A glutamate on a helix, with phenylalanines along the same face and a tyrosine-bearing loop nearby, is the most distinctive residue of this site on enterobactin synthase component D from Pseudoduganella namucuonensis. The binder is a 112-residue nanobody. Its structures and the binding outcomes drawn from them are all computed, and none is measured.

Target sequence: MDDSLASNIADTIIDQHERQLLAGPWRFSQGLSLVFSAKESFFKAAFPLVKRYFDFDGVRMVDIDYAAKRFSLRVAEPLAPELPRGRILTGSFQYDEKSVFTVLAQRPSLS

Starting nanobody: EVQLVESGGGLVQAGGSLRLSCVASGITNAFYFAAWYRQPPGNERDWVATIRLSSAYYADSVKGRFTVSRDNAKNTLYLQMNSLEPEDTATYYCWDKKYKIWGQGTLVTVSS

Folding the sequences together gives this model.
């Protein structure tokens, strides 16, 4: 994701608290790609339980561990009985010069 | 000013196909985060499909039959509708998330 596109679409993906998490060692566009990929990983895994469309604000990035290549998401609204507001889900990421890849550490249906 | 205009609706027999278009004016680079909704007569507006950058997601009722896509050069969002059923009869609306605007709607009627 280039810097021009990242600047244009950032507010669609992240809120101000998440933006502050991206003030770390990475370029803003890389950090935004991480949050986008993480929220996409969450959406794909959660949709079979939720069974309705929900937006990027249904879940929030709350922690990024760059050394361990892990992240944490918090459910921001009641999405399903298994996904109450406040539930924490963790995942891992990998990256190269151009891309960031994420996976969830567990399926949303498991506590 | 940003405006979204849908077209391509009409009357079609069950089993047929239609392609809907939604053209954005007043901006470039529309539809990176966009959706199609539909409102059946006398009912509430229901989600149909979403495009999020390069990913697409579908309501279960249309999965495998409908395809959402974006043409950046034409500033246009598409909905290809195949294997149409009478239950697909509705006014179809496009939505752009960044600008938080709706199109005017285009009516699709599927006859049995």

Numbering runs sequentially along each chain and follows no antibody scheme. The glutamate is the target's E40, and its helix also presents F36, F43, K44 and F47. An N-terminal helix contributes S4, L5, N8, I9, T12 and I13, while Y53, F54, D55 and F56 complete the site.

At the start, the nanobody's CDR1 meets the N-terminal helix through Y32 and F33, and CDR2 addresses the region around E40 through R52, L53 and Y57. Its W47 and T50 lie against the target's Y53, and its CDR3 lysines, K97 and K98, reach the target's T12, D55 and N8. Each variant makes one replacement in the reference, the best design up to that point.

## Variant 1: N29Y

Grafting N29Y onto the starting nanobody improves its predicted grip on the target. The asparagine, in CDR1, has no steady partner. The tyrosine lies against the target's L5 and N8 and hydrogen-bonds to S4, so the gain plausibly comes from covering a stretch of helix this position had left unused. This variant becomes the reference.

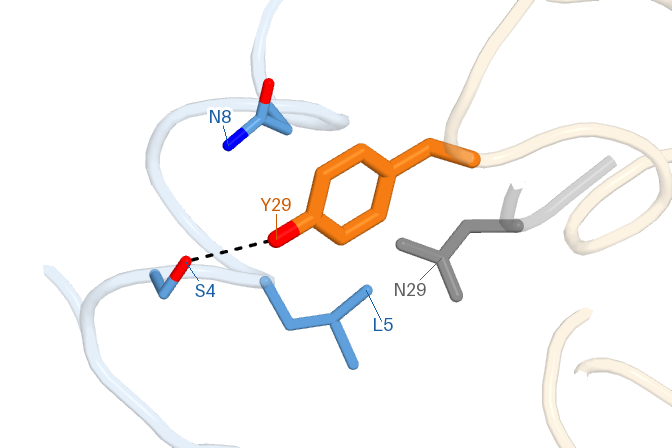
N29Y beside the target's S4, L5 and N8, with the old side chain gray, the new one orange and target residues blue. Each close-up shows one of several predicted models, with close polar atoms joined by dashes; the text follows the consensus of the predictions, so the two can differ.

## Variant 2: S55N

Bearing S55N, the nanobody is predicted to bind more strongly. The CDR2 serine only grazes the target's E40, whereas the asparagine hydrogen-bonds to it. The longer side chain probably brings a donor within reach of the carboxylate. N55 joins Y29 in the reference.

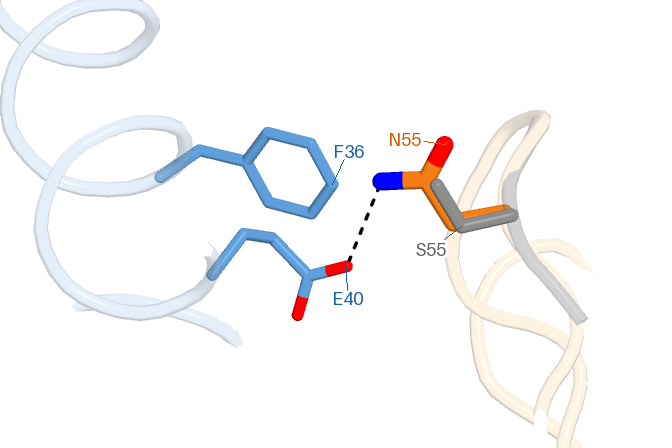
S55N with the target's F36 and E40.

## Variant 3: Y57L

The nanobody with Y57L underperforms the reference in the prediction. This CDR2 tyrosine hydrogen-bonds to the target's E40 and rests against E40, F43 and K44. Leucine keeps only F43. With neither the ring's breadth nor its hydroxyl, it seems a poor match for a patch that is part aromatic and part charged, and Y57 stays.

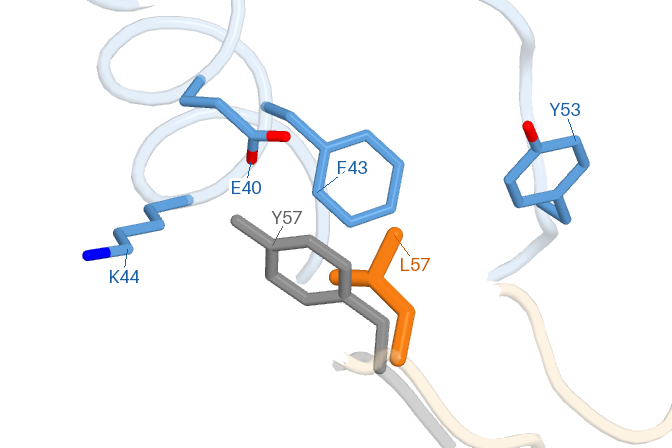
Y57L with the target's E40, F43, K44 and Y53.

## Variant 4: R52L

Introducing R52L lowers the predicted affinity sharply. The CDR2 arginine forms a salt bridge with the target's E40, hydrogen-bonds to its Y53, and lies among F36, F43 and F56. Leucine still touches F36 and F56 but gives up F43 and the polar interactions. Elsewhere, the nanobody's K97 loses a hydrogen bond to the target's T12 backbone. Aromatic as these surroundings are, a purely hydrophobic side chain looks insufficient, and the reference is unchanged.

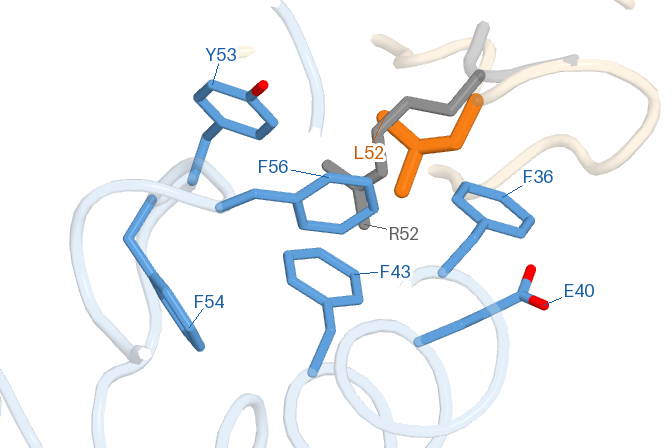
R52L with the target's F36, E40, F43, Y53, F54 and F56.

## Variant 5: R52M

R52M renders the nanobody a far weaker predicted binder. Methionine is long and flexible enough to keep the arginine's contacts with the target's F36, F43 and F56. The salt bridge to E40 and the hydrogen bond to the target's Y53 still go, as does the nanobody's K97 bond to T12. That points to the guanidinium group as the missing ingredient, and the arginine is retained.

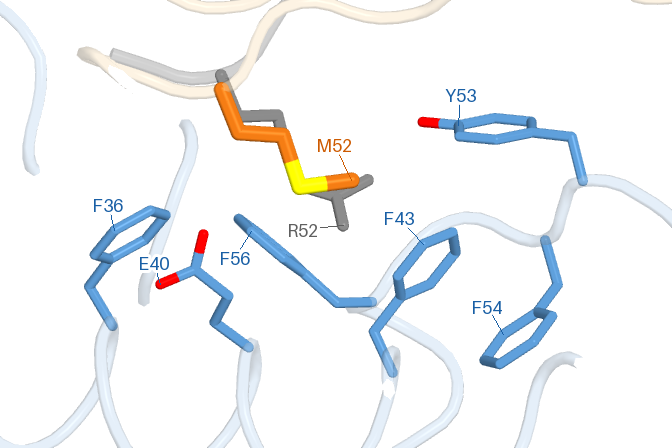
R52M with the target's F36, E40, F43, Y53, F54 and F56.

## Variant 6: R52Y

R52Y appears strongly detrimental to predicted binding. The tyrosine settles against the target's F36, Y53 and F56 and hydrogen-bonds to its Y53 and D55, but leaves F43 and cannot form a salt bridge with E40. Some CDR1 contacts shift as well. Since hydrogen bonding does not rescue the position, the charge pair with E40, absent with leucine and methionine too, is the likeliest common cause. The reference keeps R52.

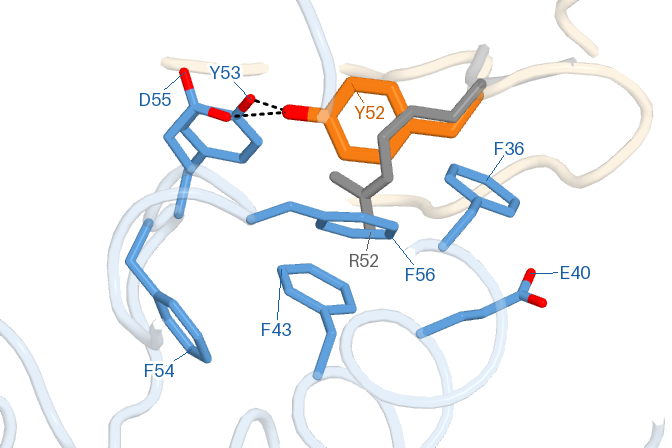
R52Y with the target's F36, E40, F43, Y53, F54, D55 and F56.

## Variant 7: F33V

Grafting F33V onto the reference tightens its modelled hold on the target. In CDR1, the phenylalanine touches the target's T12, I13, F36 and F56, and valine keeps just T12 and F56, so its own contacts do not explain the gain. The nanobody's R52 also shifts, leaving F36 to lie against the target's Y53 and hydrogen-bond to the F54 backbone. The smaller residue may give the arginine room to seat better. The reference now carries Y29, V33 and N55.

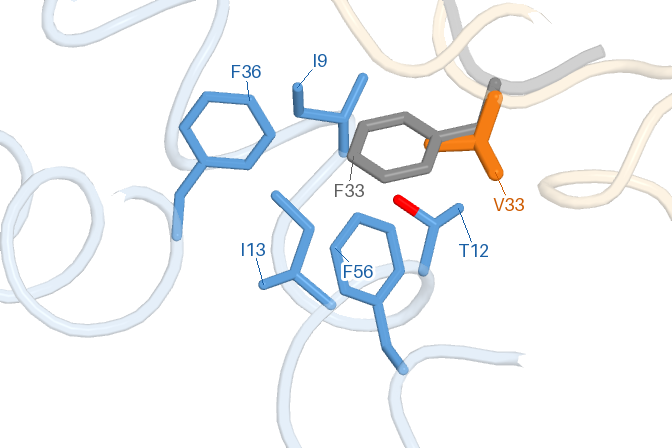
F33V with the target's I9, T12, I13, F36 and F56.

## Variant 8: Y29N

With Y29N, the nanobody is expected to bind far less strongly. The restored asparagine only brushes the target's N8, giving up the tyrosine's contact with L5 and its hydrogen bond to S4. The nanobody's K97 also lets go of the T12 backbone. This agrees with the first variant and suggests that the tyrosine still matters alongside V33 and N55, so it stays.

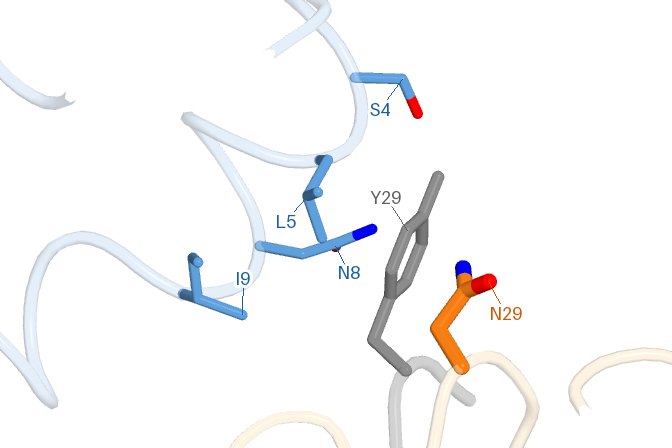
Y29N with the target's S4, L5, N8 and I9.

## Variant 9: Y58W

The nanobody with Y58W roughly matches the reference in predicted binding. Tyrosine and tryptophan at this CDR2 position both make only glancing contact with the target's F47. The larger ring apparently finds nothing more to cover at the edge of the interface, and it is not carried forward.

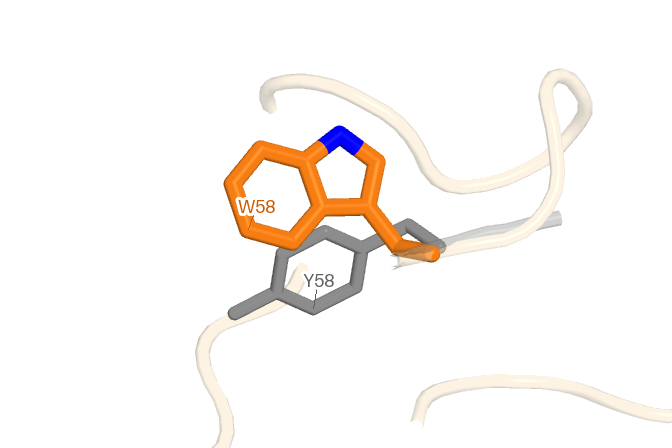
Y58W, with no target residue close enough to be drawn.

## Variant 10: L53Y

Introducing L53Y lowers the computed affinity. The nanobody's leucine, in CDR2, sits against the target's I9 and F36, bridging the helices. Tyrosine keeps F36 but trades I9 for M1 and L5, and the neighbouring R52 loses its hydrogen bond to the target's Y53. The ring seems to fit the leucine's spot poorly, and reaching farther does not compensate. L53 remains.

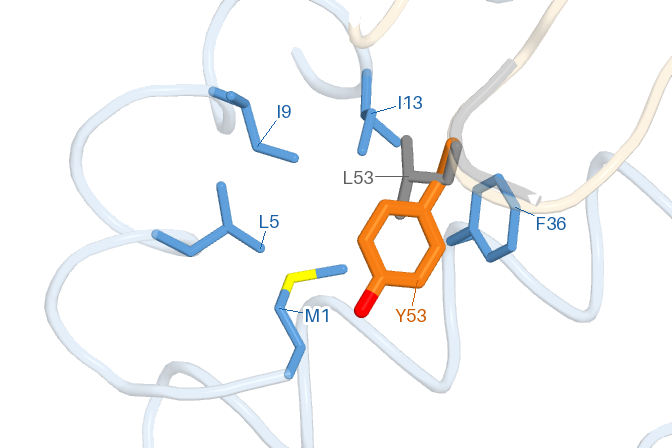
L53Y with the target's M1, L5, I9, I13 and F36.

## Variant 11: L53N

L53N makes the nanobody much less potent at binding in the model. Asparagine holds on to the target's F36 but loses I9. The nanobody's R52 no longer rests on or hydrogen-bonds to the target's Y53, and K97 loses its bond to T12. A polar amide is probably ill suited to lying between hydrophobic side chains, and the leucine is kept.

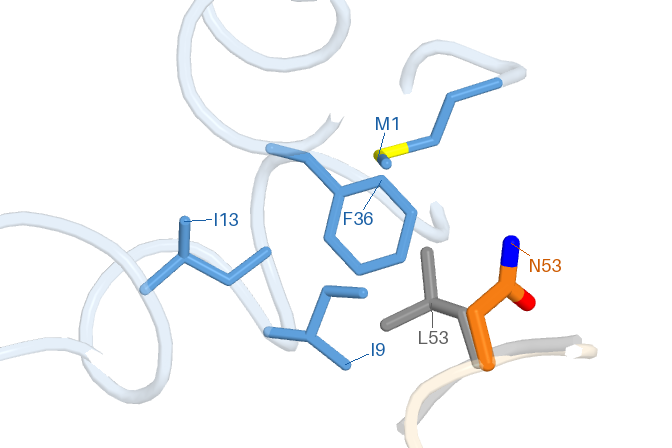
L53N with the target's M1, I9, I13 and F36.

## Variant 12: L53A

L53A appears very damaging to predicted binding. Alanine also touches the target's F36 without reaching I9, and the nanobody's R52 again parts from the target's Y53. Being nonpolar is therefore unlikely to be enough. Tyrosine, asparagine and alanine all lose I9 and disturb the arginine, which suggests that leucine's shape both fills the space and steadies its neighbour. The reference stands.

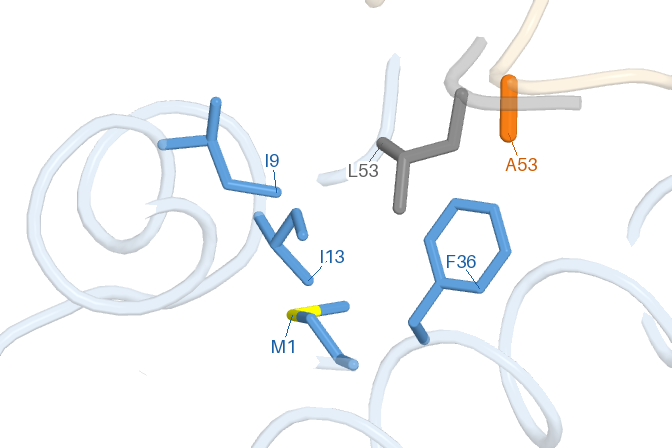
L53A with the target's M1, I9, I13 and F36.

## Variant 13: Y57E

Grafting Y57E onto the reference greatly loosens its predicted grip. The glutamate abandons the target's E40, F43 and K44 and touches F47 instead. The nanobody's R52 loses its hold on the target's Y53 and F54 backbone, and scattered new contacts do not make up for it. Repulsion from E40 would explain why this fares worse than leucine did, with no salt bridge to K44 forming to offset it. Y57 is retained.

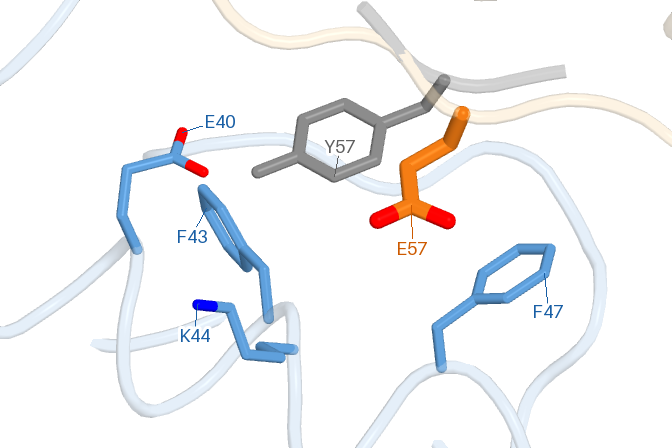
Y57E with the target's E40, F43, K44 and F47.

## Variant 14: Y29E

Bearing Y29E, the nanobody binds less strongly in the prediction. Glutamate makes only marginal contact with the target's N8 and none with S4 or L5. The nanobody's K98 gains a hydrogen bond to N8, while K97 loses the one to T12. A carboxylate seems a poor substitute for a ring lying over leucine, and the replacement is dropped.

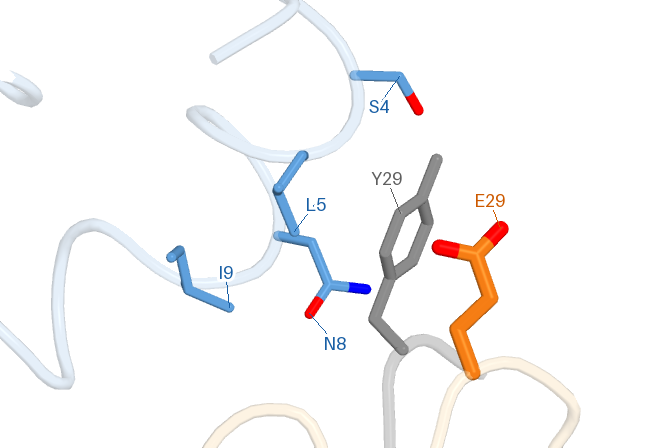
Y29E with the target's S4, L5, N8 and I9.

## Variant 15: Y32N

The nanobody with Y32N is predicted to fall short of the reference. This CDR1 tyrosine spans the target's L5 and I9, a helical turn apart, while asparagine reaches only I9. The nanobody's K97 bond to the T12 backbone disappears too. As at position 29, uncovering L5 is a plausible cost, and Y32 stays.

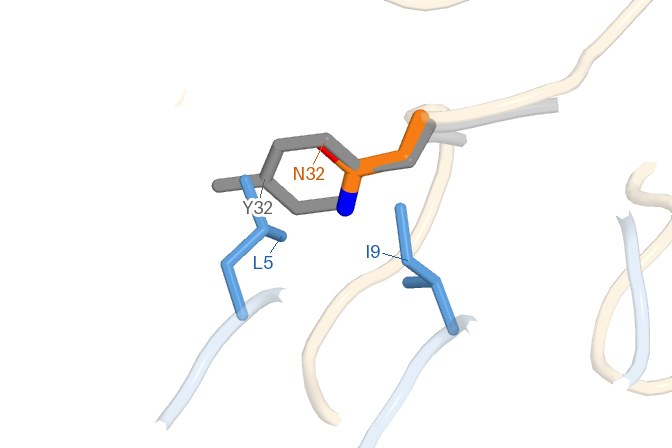
Y32N with the target's L5 and I9.

## Variant 16: R52M with V33 in place

Introducing R52M into the present reference lowers its predicted affinity, though less steeply than before. Methionine lies against the target's F43, F54, D55 and F56, but cannot reproduce the salt bridge to E40 or the hydrogen bonds to the target's Y53 and F54 backbone. The nanobody's Y57 also comes away from E40, and V33 from T12. The contacts do not make clear why the penalty is smaller, but arginine is preferred in both settings and remains.

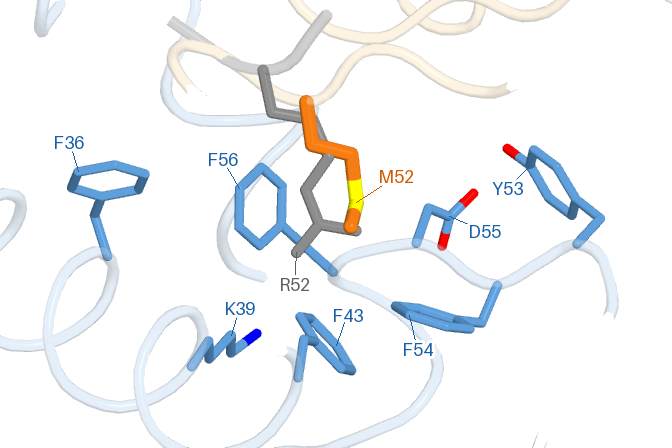
R52M with the target's F36, K39, F43, Y53, F54, D55 and F56.

## Variant 17: Y57P

Y57P renders the nanobody less potent in modelled binding. Proline touches the target's F43 and Y53 but loses K44 and all contact with E40, and it may also constrain the CDR2 backbone. Leucine, glutamate and proline each forfeit E40 and K44, so the tyrosine's reach and hydroxyl both may matter, though no variant separates them. The reference is unchanged.

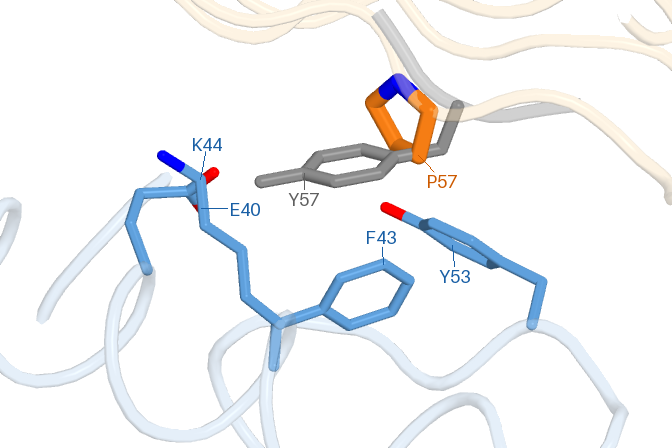
Y57P with the target's E40, F43, K44 and Y53.

## Variant 18: Y29Q

Y29Q appears detrimental to computed binding. Glutamine hydrogen-bonds to the target's N8 but leaves S4 and L5, and the nanobody's K97 again loses the T12 backbone. A hydrogen bond to this helix does not seem to make up for the ring's broad contact, so the tyrosine is kept.

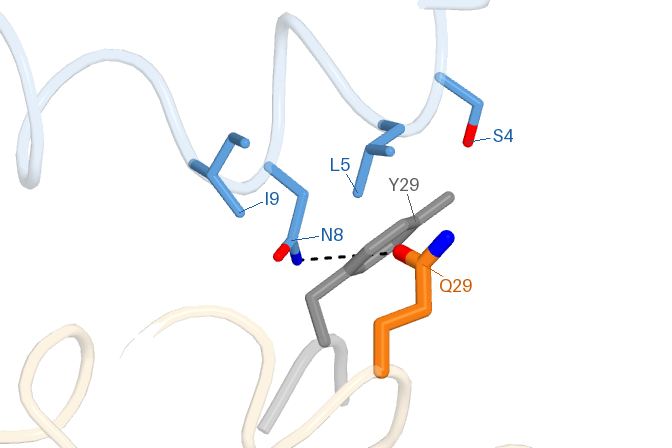
Y29Q with the target's S4, L5, N8 and I9.

## Variant 19: Y29F

Grafting Y29F onto the reference leaves its predicted grip about the same. Phenylalanine rests on the target's L5 and N8 as tyrosine does, giving up only the hydrogen bond to S4. Set beside the losses with asparagine, glutamate and glutamine, this suggests that the ring does the work and the hydroxyl adds little. With no gain, the reference keeps Y29.

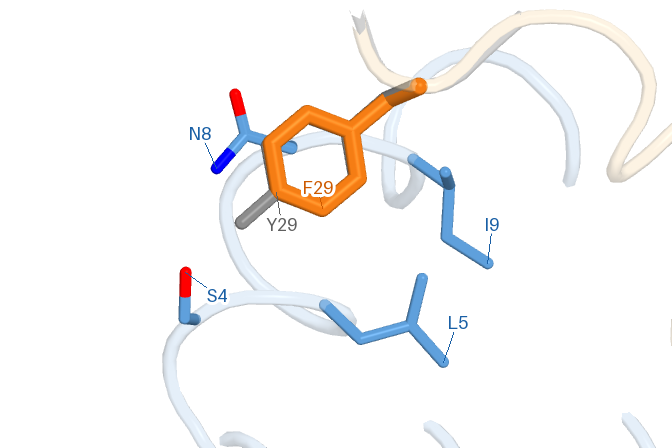
Y29F with the target's S4, L5, N8 and I9.

## What the target wants

The best design overall is variant 7, which carries N29Y, F33V and S55N. It is predicted to bind far better than the starting nanobody, and its interface is modelled with confidence.

Final nanobody: EVQLVESGGGLVQAGGSLRLSCVASGITYAFYVAAWYRQPPGNERDWVATIRLSNAYYADSVKGRFTVSRDNAKNTLYLQMNSLEPEDTATYYCWDKKYKIWGQGTLVTVSS

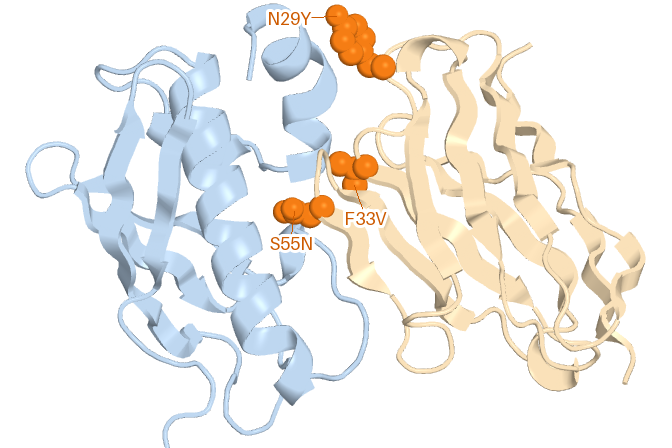
The whole final complex, with the target pale blue, the nanobody pale orange and the side chains that differ from the start as orange spheres.

The predictions favor surrounding the target's E40 with a positive charge and hydrogen-bond donors. On the nanobody, that means arginine at 52, which also engages the target's Y53 and F54 backbone, asparagine at 55, and tyrosine at 57, which extends over F43 and K44. Along the N-terminal helix they favor aromatic cover for the target's L5, from tyrosine or phenylalanine at nanobody position 29 and tyrosine at 32. Between the helices, leucine at 53 suits the target's I9 and F36, and valine does better than phenylalanine at 33. The nanobody's W47, T50, K97 and K98 also contact the target, but their preferences are untested, and enlarging the peripheral ring at 58 makes little predicted difference.

The changes to avoid, by the same predictions, are removing the charge at 52, putting an acid or an aliphatic residue at 57, trading the rings at 29 or 32 for nonaromatic polar side chains, and making position 53 much smaller, polar or bulkier.